The surface this binder covers is built from strands, loops and parts of helices, and it offers both exposed backbone and nonpolar side chains. It belongs to the NIF system FeS cluster assembly NifU N-terminal domain-containing protein from Bacteria candidate phyla.

Target sequence: MNYSETLIDHFRNPRNAGIMRDPDGIGEETFDGCGDLARFYLKVVDGRVADVRFQTYGCGPTIAASSAGTELATGRSVSDLLTLSERDVAAAVDGLPAERLHAAQVVAGAIRAAARDYVARRTGARGTEAKQHV

Starting minibinder, 69 residues: MLTVTLESANKNYYTFLVKYGDFVFIVWARLEDEDEVSLSEAKEGKGGRKVFMKIIEELKRRILEIIHQ

Predicted complex (target, then binder):
């Protein structure tokens, strides 16, 4: 099984691994088969992703996909992230073998969940501010 | 038995080789502050995540000890 040079680099040098203490959105996804988990933290400025962190518990390809996913997400609008596909993530690591496609699915799912959480927090934050200031 | 070996360090990022029973994990740790690390892990094969989550708090303590030596 051969992985791309891009995937190997992300595996050995994960970008943006870690937590974010005050994220604008946080999401996670688990793959039912193997239990791989990816968790993403987003910082958003003017509707665009300004910073991204991740944690992953899983396999090497899922670490690499998460790392590439942070770069893919940075600079994008939250609206675009709501429909981020596993194809987009797999392309970011220059492809994945069929038996490792779950890595892209888990990472794309976690990023979409973080984007949905951002939207939910904004709706909740506006409602909360109205109650507090009325 | 939990064995934790430092493989690399760069600023706040550390890589460890972790052995527990028949399981081997590659663990990436980021030092978030003096007393906190966040972890990501990889294991080839089946069933490792449940084992990893079982040991994660002891692993964090061991990693902090190693980092602060």

All structures here are computed, so read every effect on binding as a prediction rather than a measurement. Each design is made from, and compared with, the best one so far, called the baseline.

The first design puts aspartate in place of Glu32, on binder strand 3. The glutamate rests against target Ile19 and hydrogen-bonds to its backbone. As far as predicted binding goes, the replacement is severely detrimental. The model cannot place this variant reliably on the target. Aspartate keeps the charge but is one methylene shorter, so it probably falls short of that backbone.

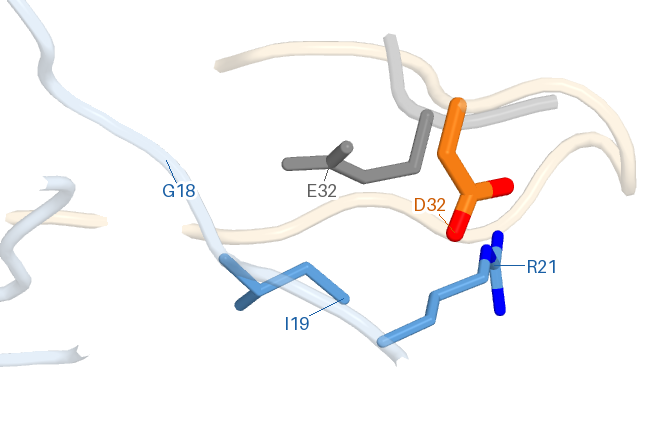
Aspartate in place of Glu32, overlaid on the baseline pose near target Gly18, Ile19 and Arg21, with the old side chain gray, the new one orange and target residues blue. Throughout, dashed lines are the polar contacts of just the one model drawn; the text goes by what most predictions agree on, which may be fewer bonds.

Next comes isoleucine in place of Arg49, on binder helix 1, where the arginine lies against target Tyr57 and hydrogen-bonds to the backbone of target Gly35. This mutant is expected to bind less avidly than the baseline. No dependable arrangement of the complex emerges, leaving open whether the missing bond or isoleucine's branched shape is responsible.

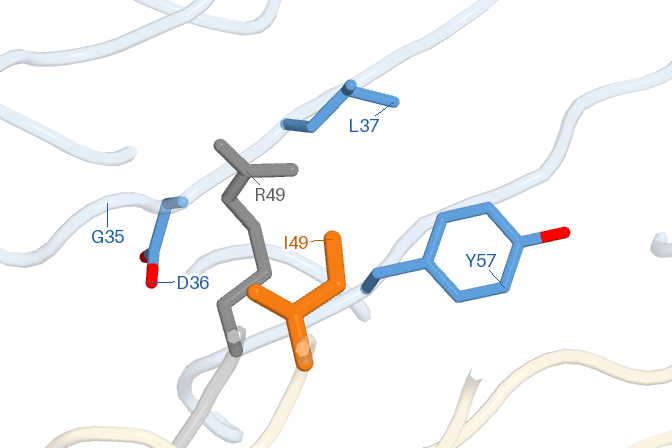
Isoleucine in place of Arg49, with target Gly35, Leu37 and Tyr57.

On binder strand 3, valine goes in place of Arg30, which touches target Gly18 and sits near target Arg53. If this replacement is made, binding is predicted to be better, and the design becomes the baseline. Valine meets both Ala17 and Gly18 of the target, while binder Ile56 picks up target Val134. The gain plausibly comes from removing repulsion between two positive charges and fitting a compact, strand-favoring residue against the loop.

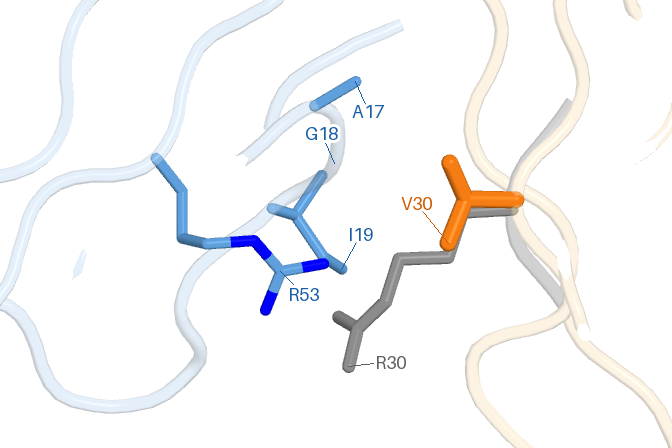
Valine in place of Arg30, with target Ala17, Gly18 and Arg53.

The following design has valine in place of Glu32. In this baseline, the glutamate forms a salt bridge with target Arg53 as well as its contacts with target Ile19. By the model's reckoning, the variant is a far weaker binder. Its position on the target is uncertain, but a short nonpolar side chain could supply neither the hydrogen bond nor the salt bridge.

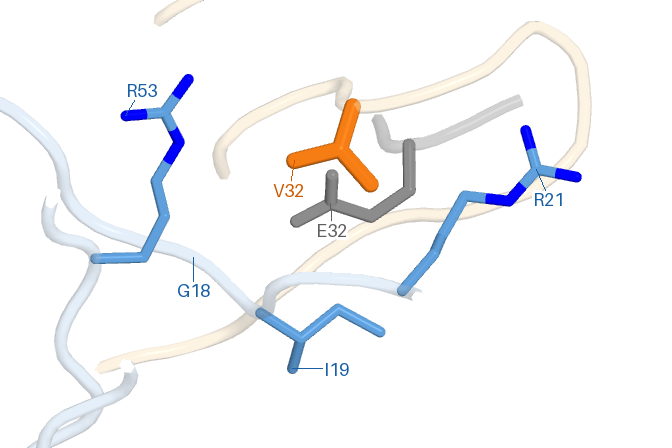
Valine in place of Glu32, with target Ile19, Arg21 and Arg53.

On binder strand 4, Ser38 sits against target Ile19. Aspartate in place of Ser38 sends predicted binding sharply down from the baseline. The model settles on no convincing complex. One possibility is that a carboxylate, which is costly to strip of water, is poorly suited to life beside a hydrophobic side chain.

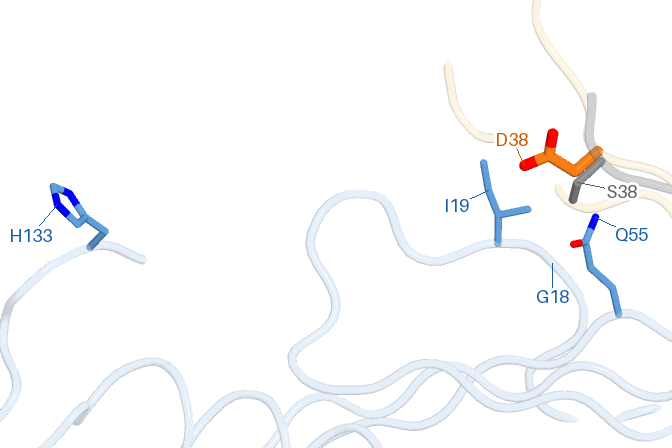
Aspartate in place of Ser38, with target Gly18, Ile19 and Gln55.

One step along the strand is tyrosine in place of Leu39, whose backbone hydrogen-bonds to target Tyr57. For binding to the target, the change is computed to be highly detrimental. There is no trustworthy bound structure to inspect. Tyrosine has the same backbone groups as leucine, so its larger ring may instead disturb the binder's fold or the seating of this strand.

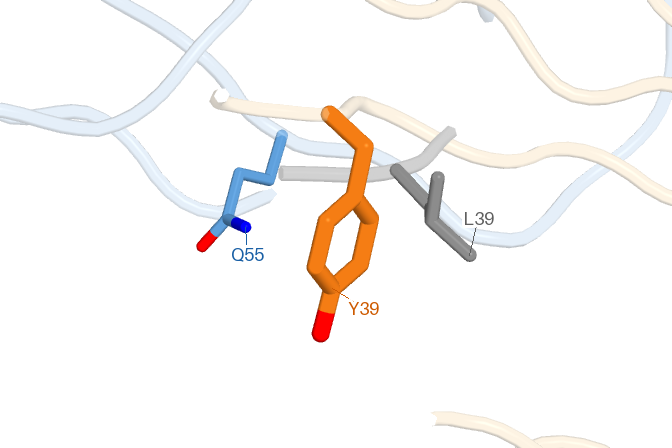
Tyrosine in place of Leu39, with target Gln55.

Back on binder helix 1, lysine goes in place of Met53, which leans on target Tyr57. The mutant is expected to bind less avidly than the baseline. Lysine keeps no lasting contact with the target. Its charged tip probably prefers solvent, depriving the tyrosine ring of the nonpolar cover that methionine provides.

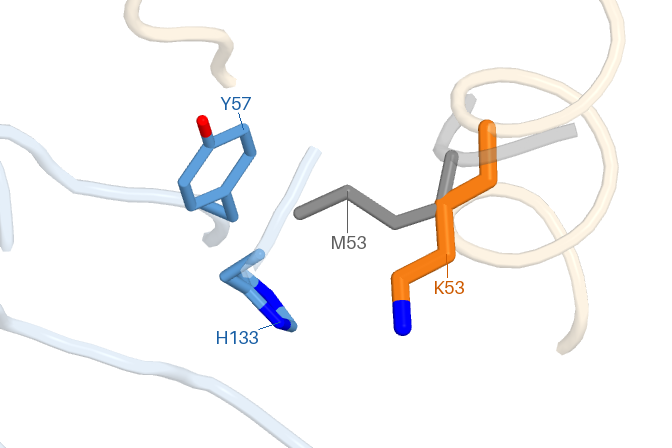
Lysine in place of Met53, with target Tyr57 and His133.

Now consider tyrosine in place of Glu41, on binder strand 4. The glutamate pairs backbone to backbone with target Thr56 and Gly58, while its side chain touches target Tyr57 and hydrogen-bonds to the Gly58 backbone. With this replacement, binding is predicted to be far better, so Tyr41 joins Val30 in the baseline.

Tyrosine retains the backbone pairing and the Tyr57 contact but gives up the side-chain hydrogen bond. Binder Phe52 and Ile56 also lose touch with target Tyr57 and Val134, respectively. The contacts alone therefore do not explain the gain, though a broad aromatic ring may fit against Tyr57 better than a charged side chain does.

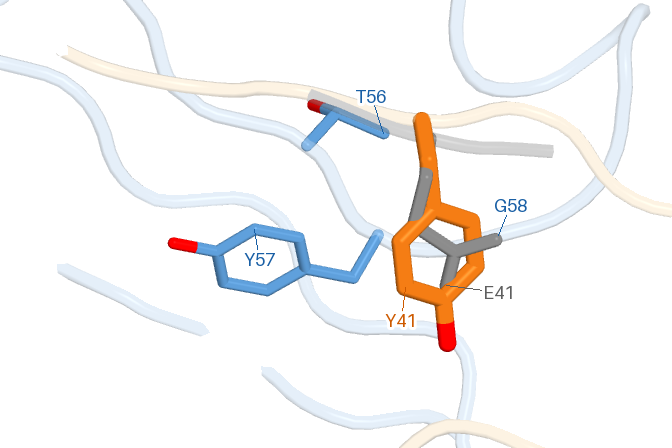
Tyrosine in place of Glu41, with target Thr56, Tyr57 and Gly58.

At the same position, valine in place of Tyr41 exchanges the ring lying against target Tyr57 for a small branched group. The model rates this variant a much weaker binder than the baseline. Valine preserves the backbone pairing and still touches Tyr57. Binder Lys43 gains a salt bridge with target Asp36, binder Phe52 returns to Tyr57, and binder Ser38 leaves target Ile19. Valine probably covers too little surface, which suggests that the extent of a contact matters as well as its presence.

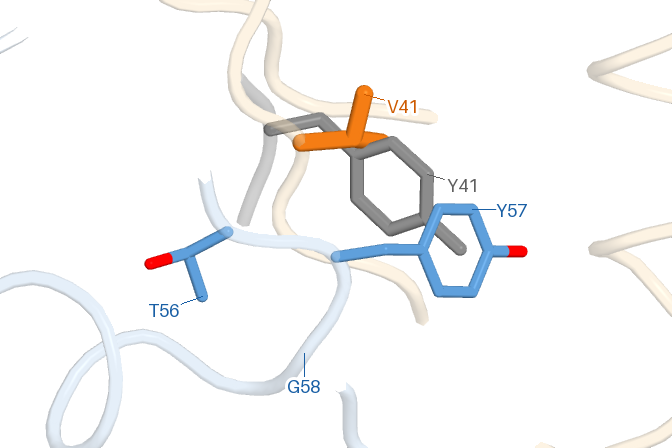
Valine in place of Tyr41, with target Thr56, Tyr57 and Gly58.

Two replacements arrive together: valine in place of Tyr13, on binder strand 2, and tryptophan in place of Ser40, on strand 4. Tyr13 only grazes target Ala17, whereas Ser40 nestles against target Thr56 and hydrogen-bonds to its backbone. With the pair on the binder, predicted binding is far below the baseline. No reliable placement is found. Crowding by tryptophan in the serine's niche is a reasonable suspicion, but the two effects cannot be separated.

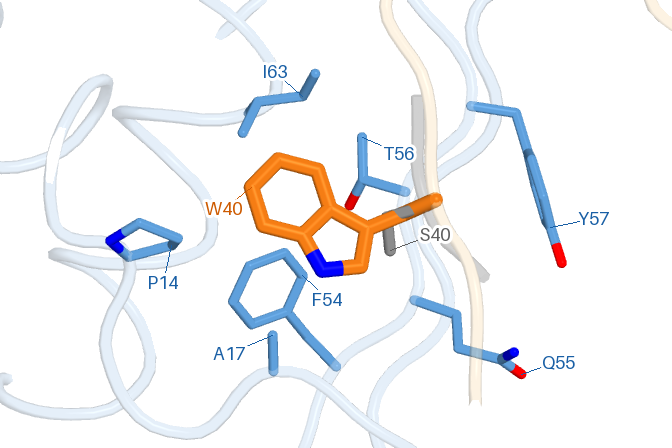
Tryptophan in place of Ser40, with target Pro14, Phe54, Thr56 and Ile63.

Another design combines methionine in place of Glu32 with tryptophan in place of Glu36, on binder strand 4. Glu32 bonds to the backbone of target Ile19, a residue that Glu36 merely brushes in this baseline. Where predicted binding is concerned, the combination is strongly detrimental. Both new side chains lie against Ile19, and binder Ser38 gains target Gly18, but the hydrogen bond is gone. Added nonpolar contact seems a poor substitute for the glutamates, although neither replacement can be blamed alone.

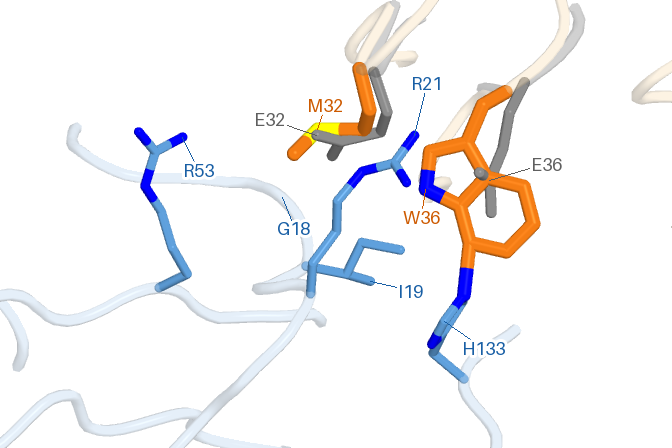
Methionine in place of Glu32 and tryptophan in place of Glu36, with target Gly18, Ile19 and Arg21.

Next, lysine in place of Tyr13 accompanies tyrosine in place of Trp28, on binder strand 3. Tyr13 skims target Ala17, and Trp28 covers target Phe11, Pro14 and Ile63. This mutant is expected to bind more avidly than the baseline, and both replacements are carried forward.

Tyr28 stays against Pro14 and Ile63 and now hydrogen-bonds to the Phe11 backbone. Lys13 makes only glancing contact with target Pro14, Arg15 and Asn16, while binder Phe52 regains target Tyr57. A ring bearing a hydroxyl may suit this nonpolar patch with its accessible backbone, but the gain belongs to the pair.

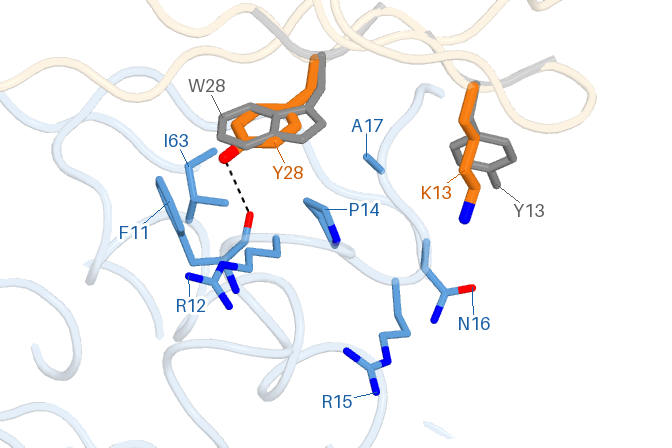
Tyrosine in place of Trp28 and lysine in place of Tyr13, with target Phe11, Pro14, Arg15, Asn16 and Ile63.

On binder helix 1, leucine goes in place of Arg49, which now touches target Leu37 and Tyr57 and bonds to the backbone of target Gly35. If this change is made, predicted binding is about comparable, and the baseline keeps arginine. Leucine holds both nonpolar contacts without the hydrogen bond, so that bond appears dispensable here. Isoleucine's earlier setback may reflect branching close to the backbone, which suits helices less well, although the baseline also differs.

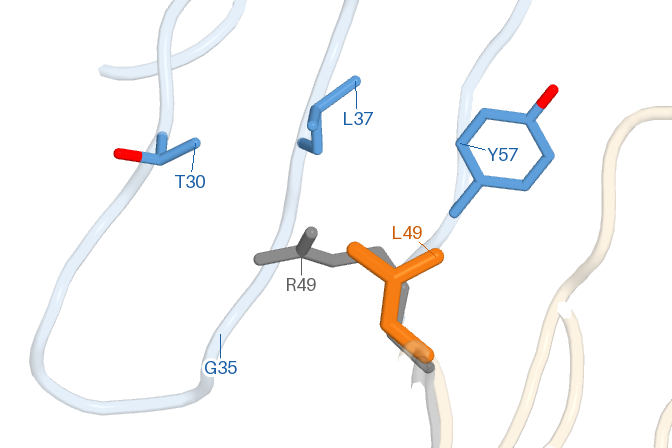
Leucine in place of Arg49, with target Gly35, Leu37 and Tyr57.

Binder strand 3 then receives leucine in place of Tyr28 and tryptophan in place of Val30. The tyrosine engages target Phe11, Pro14 and Ile63, and the valine meets target Ala17 and Gly18. By the model's estimate, this is a far weaker binder than the baseline.

Leu28 reaches only Ile63, while Trp30 touches Pro14 and Ala17. New contacts from binder Ser38 to target Gly18 and from binder Glu44 to target Arg100 do not compensate. Moving the bulk along the strand probably spoils the fit, and it also removes the hydrogen bond to Phe11.

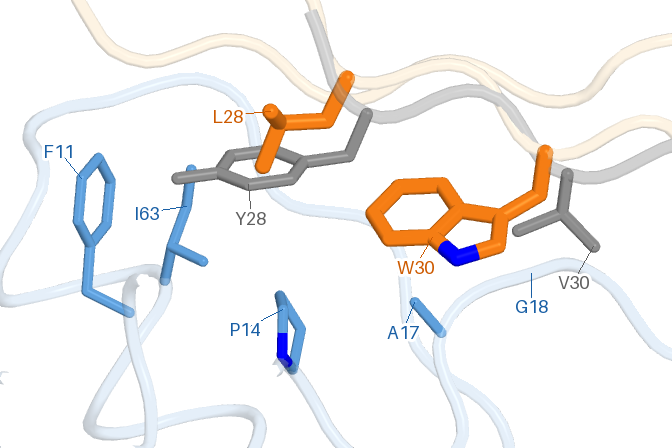
Leucine in place of Tyr28 and tryptophan in place of Val30, with target Phe11, Pro14, Ala17, Gly18 and Ile63.

Arginine in place of Ser40 is paired with lysine in place of Arg49. The outgoing residues hydrogen-bond to the target backbone at Thr56 and Gly35, respectively, and Arg49 also lies along target Leu37 and Tyr57. Together the replacements take computed binding steeply down from the baseline. The variant has no well-defined bound position. Since position 49 tolerates leucine, overcrowding at position 40 is a tempting explanation, but lysine is not tested alone.

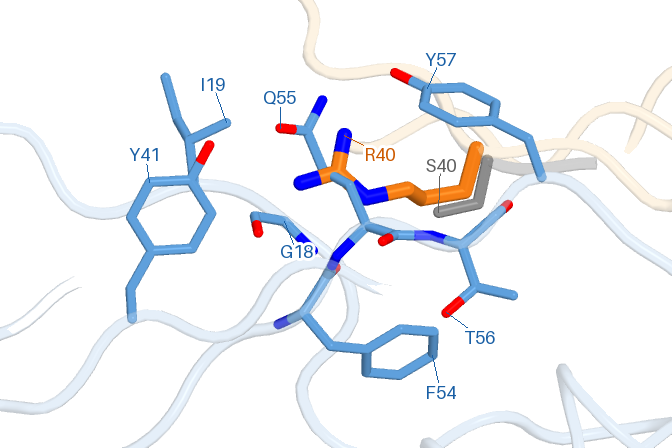
Arginine in place of Ser40, overlaid on the baseline pose near target Phe54, Gln55, Thr56 and Tyr57.

On binder strand 4, phenylalanine in place of Glu36 comes with glutamate in place of Tyr41. Here Glu36 forms a salt bridge with target Arg21, and Tyr41 pairs with the target strand while covering its Tyr57 and Gly58. As far as modeled binding goes, the pair is heavily detrimental. The complex is too uncertain to yield contacts. The result agrees with the earlier preference for tyrosine over glutamate at position 41, and losing the salt bridge may add to the cost.

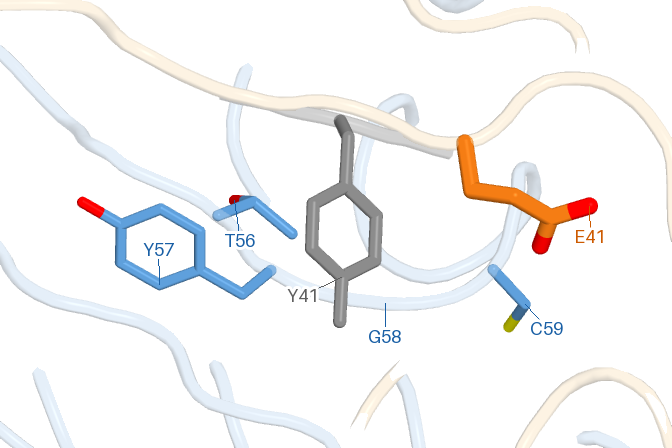
Glutamate in place of Tyr41, with target Thr56, Tyr57, Gly58 and Cys59.

The best design overall carries Lys13, Tyr28, Val30 and Tyr41. It is predicted to bind far better than the starting design, and its interface is modeled with confidence.

Final sequence: MLTVTLESANKNKYTFLVKYGDFVFIVYAVLEDEDEVSLSYAKEGKGGRKVFMKIIEELKRRILEIIHQ

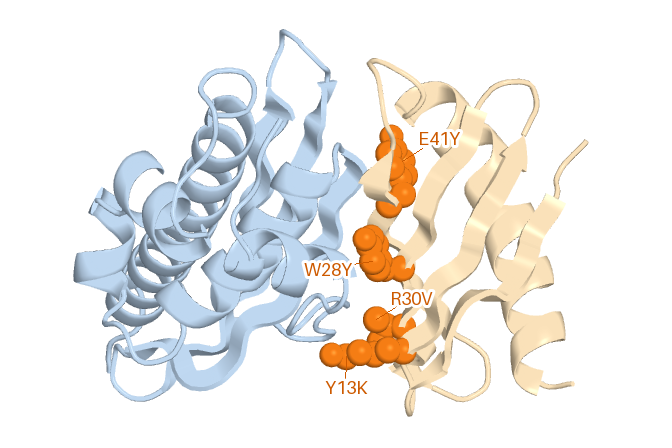
The whole final complex, with the target pale blue, the binder pale orange and the side chains that differ from the start as orange spheres.

The predictions favor a binder whose strand 4 pairs with the target backbone at Thr56 and Gly58, through binder positions 41 and 43. Tyrosine at 41 fares much better than glutamate or valine. It helps surround target Tyr57, together with binder Phe52, Met53 and either arginine or leucine at 49.

On binder strand 3, the predictions favor compact valine at 30 against target Ala17 and Gly18, and glutamate at 32, long and polar enough to bond to the backbone of target Ile19. An aromatic residue at 28 suits the patch formed by target Phe11, Pro14 and Ile63, with tyrosine preferred when accompanied by binder Lys13. Binder Asp33 and Glu36 supply acidic partners for target Arg21.

The modeled results argue for keeping the binder's small serines at 38 and 40 and its leucine at 39, though the evidence at 40 comes only from paired replacements. They argue against a positive charge at 30 near target Arg53, a shorter or nonpolar residue at 32, isoleucine at 49 and lysine at 53.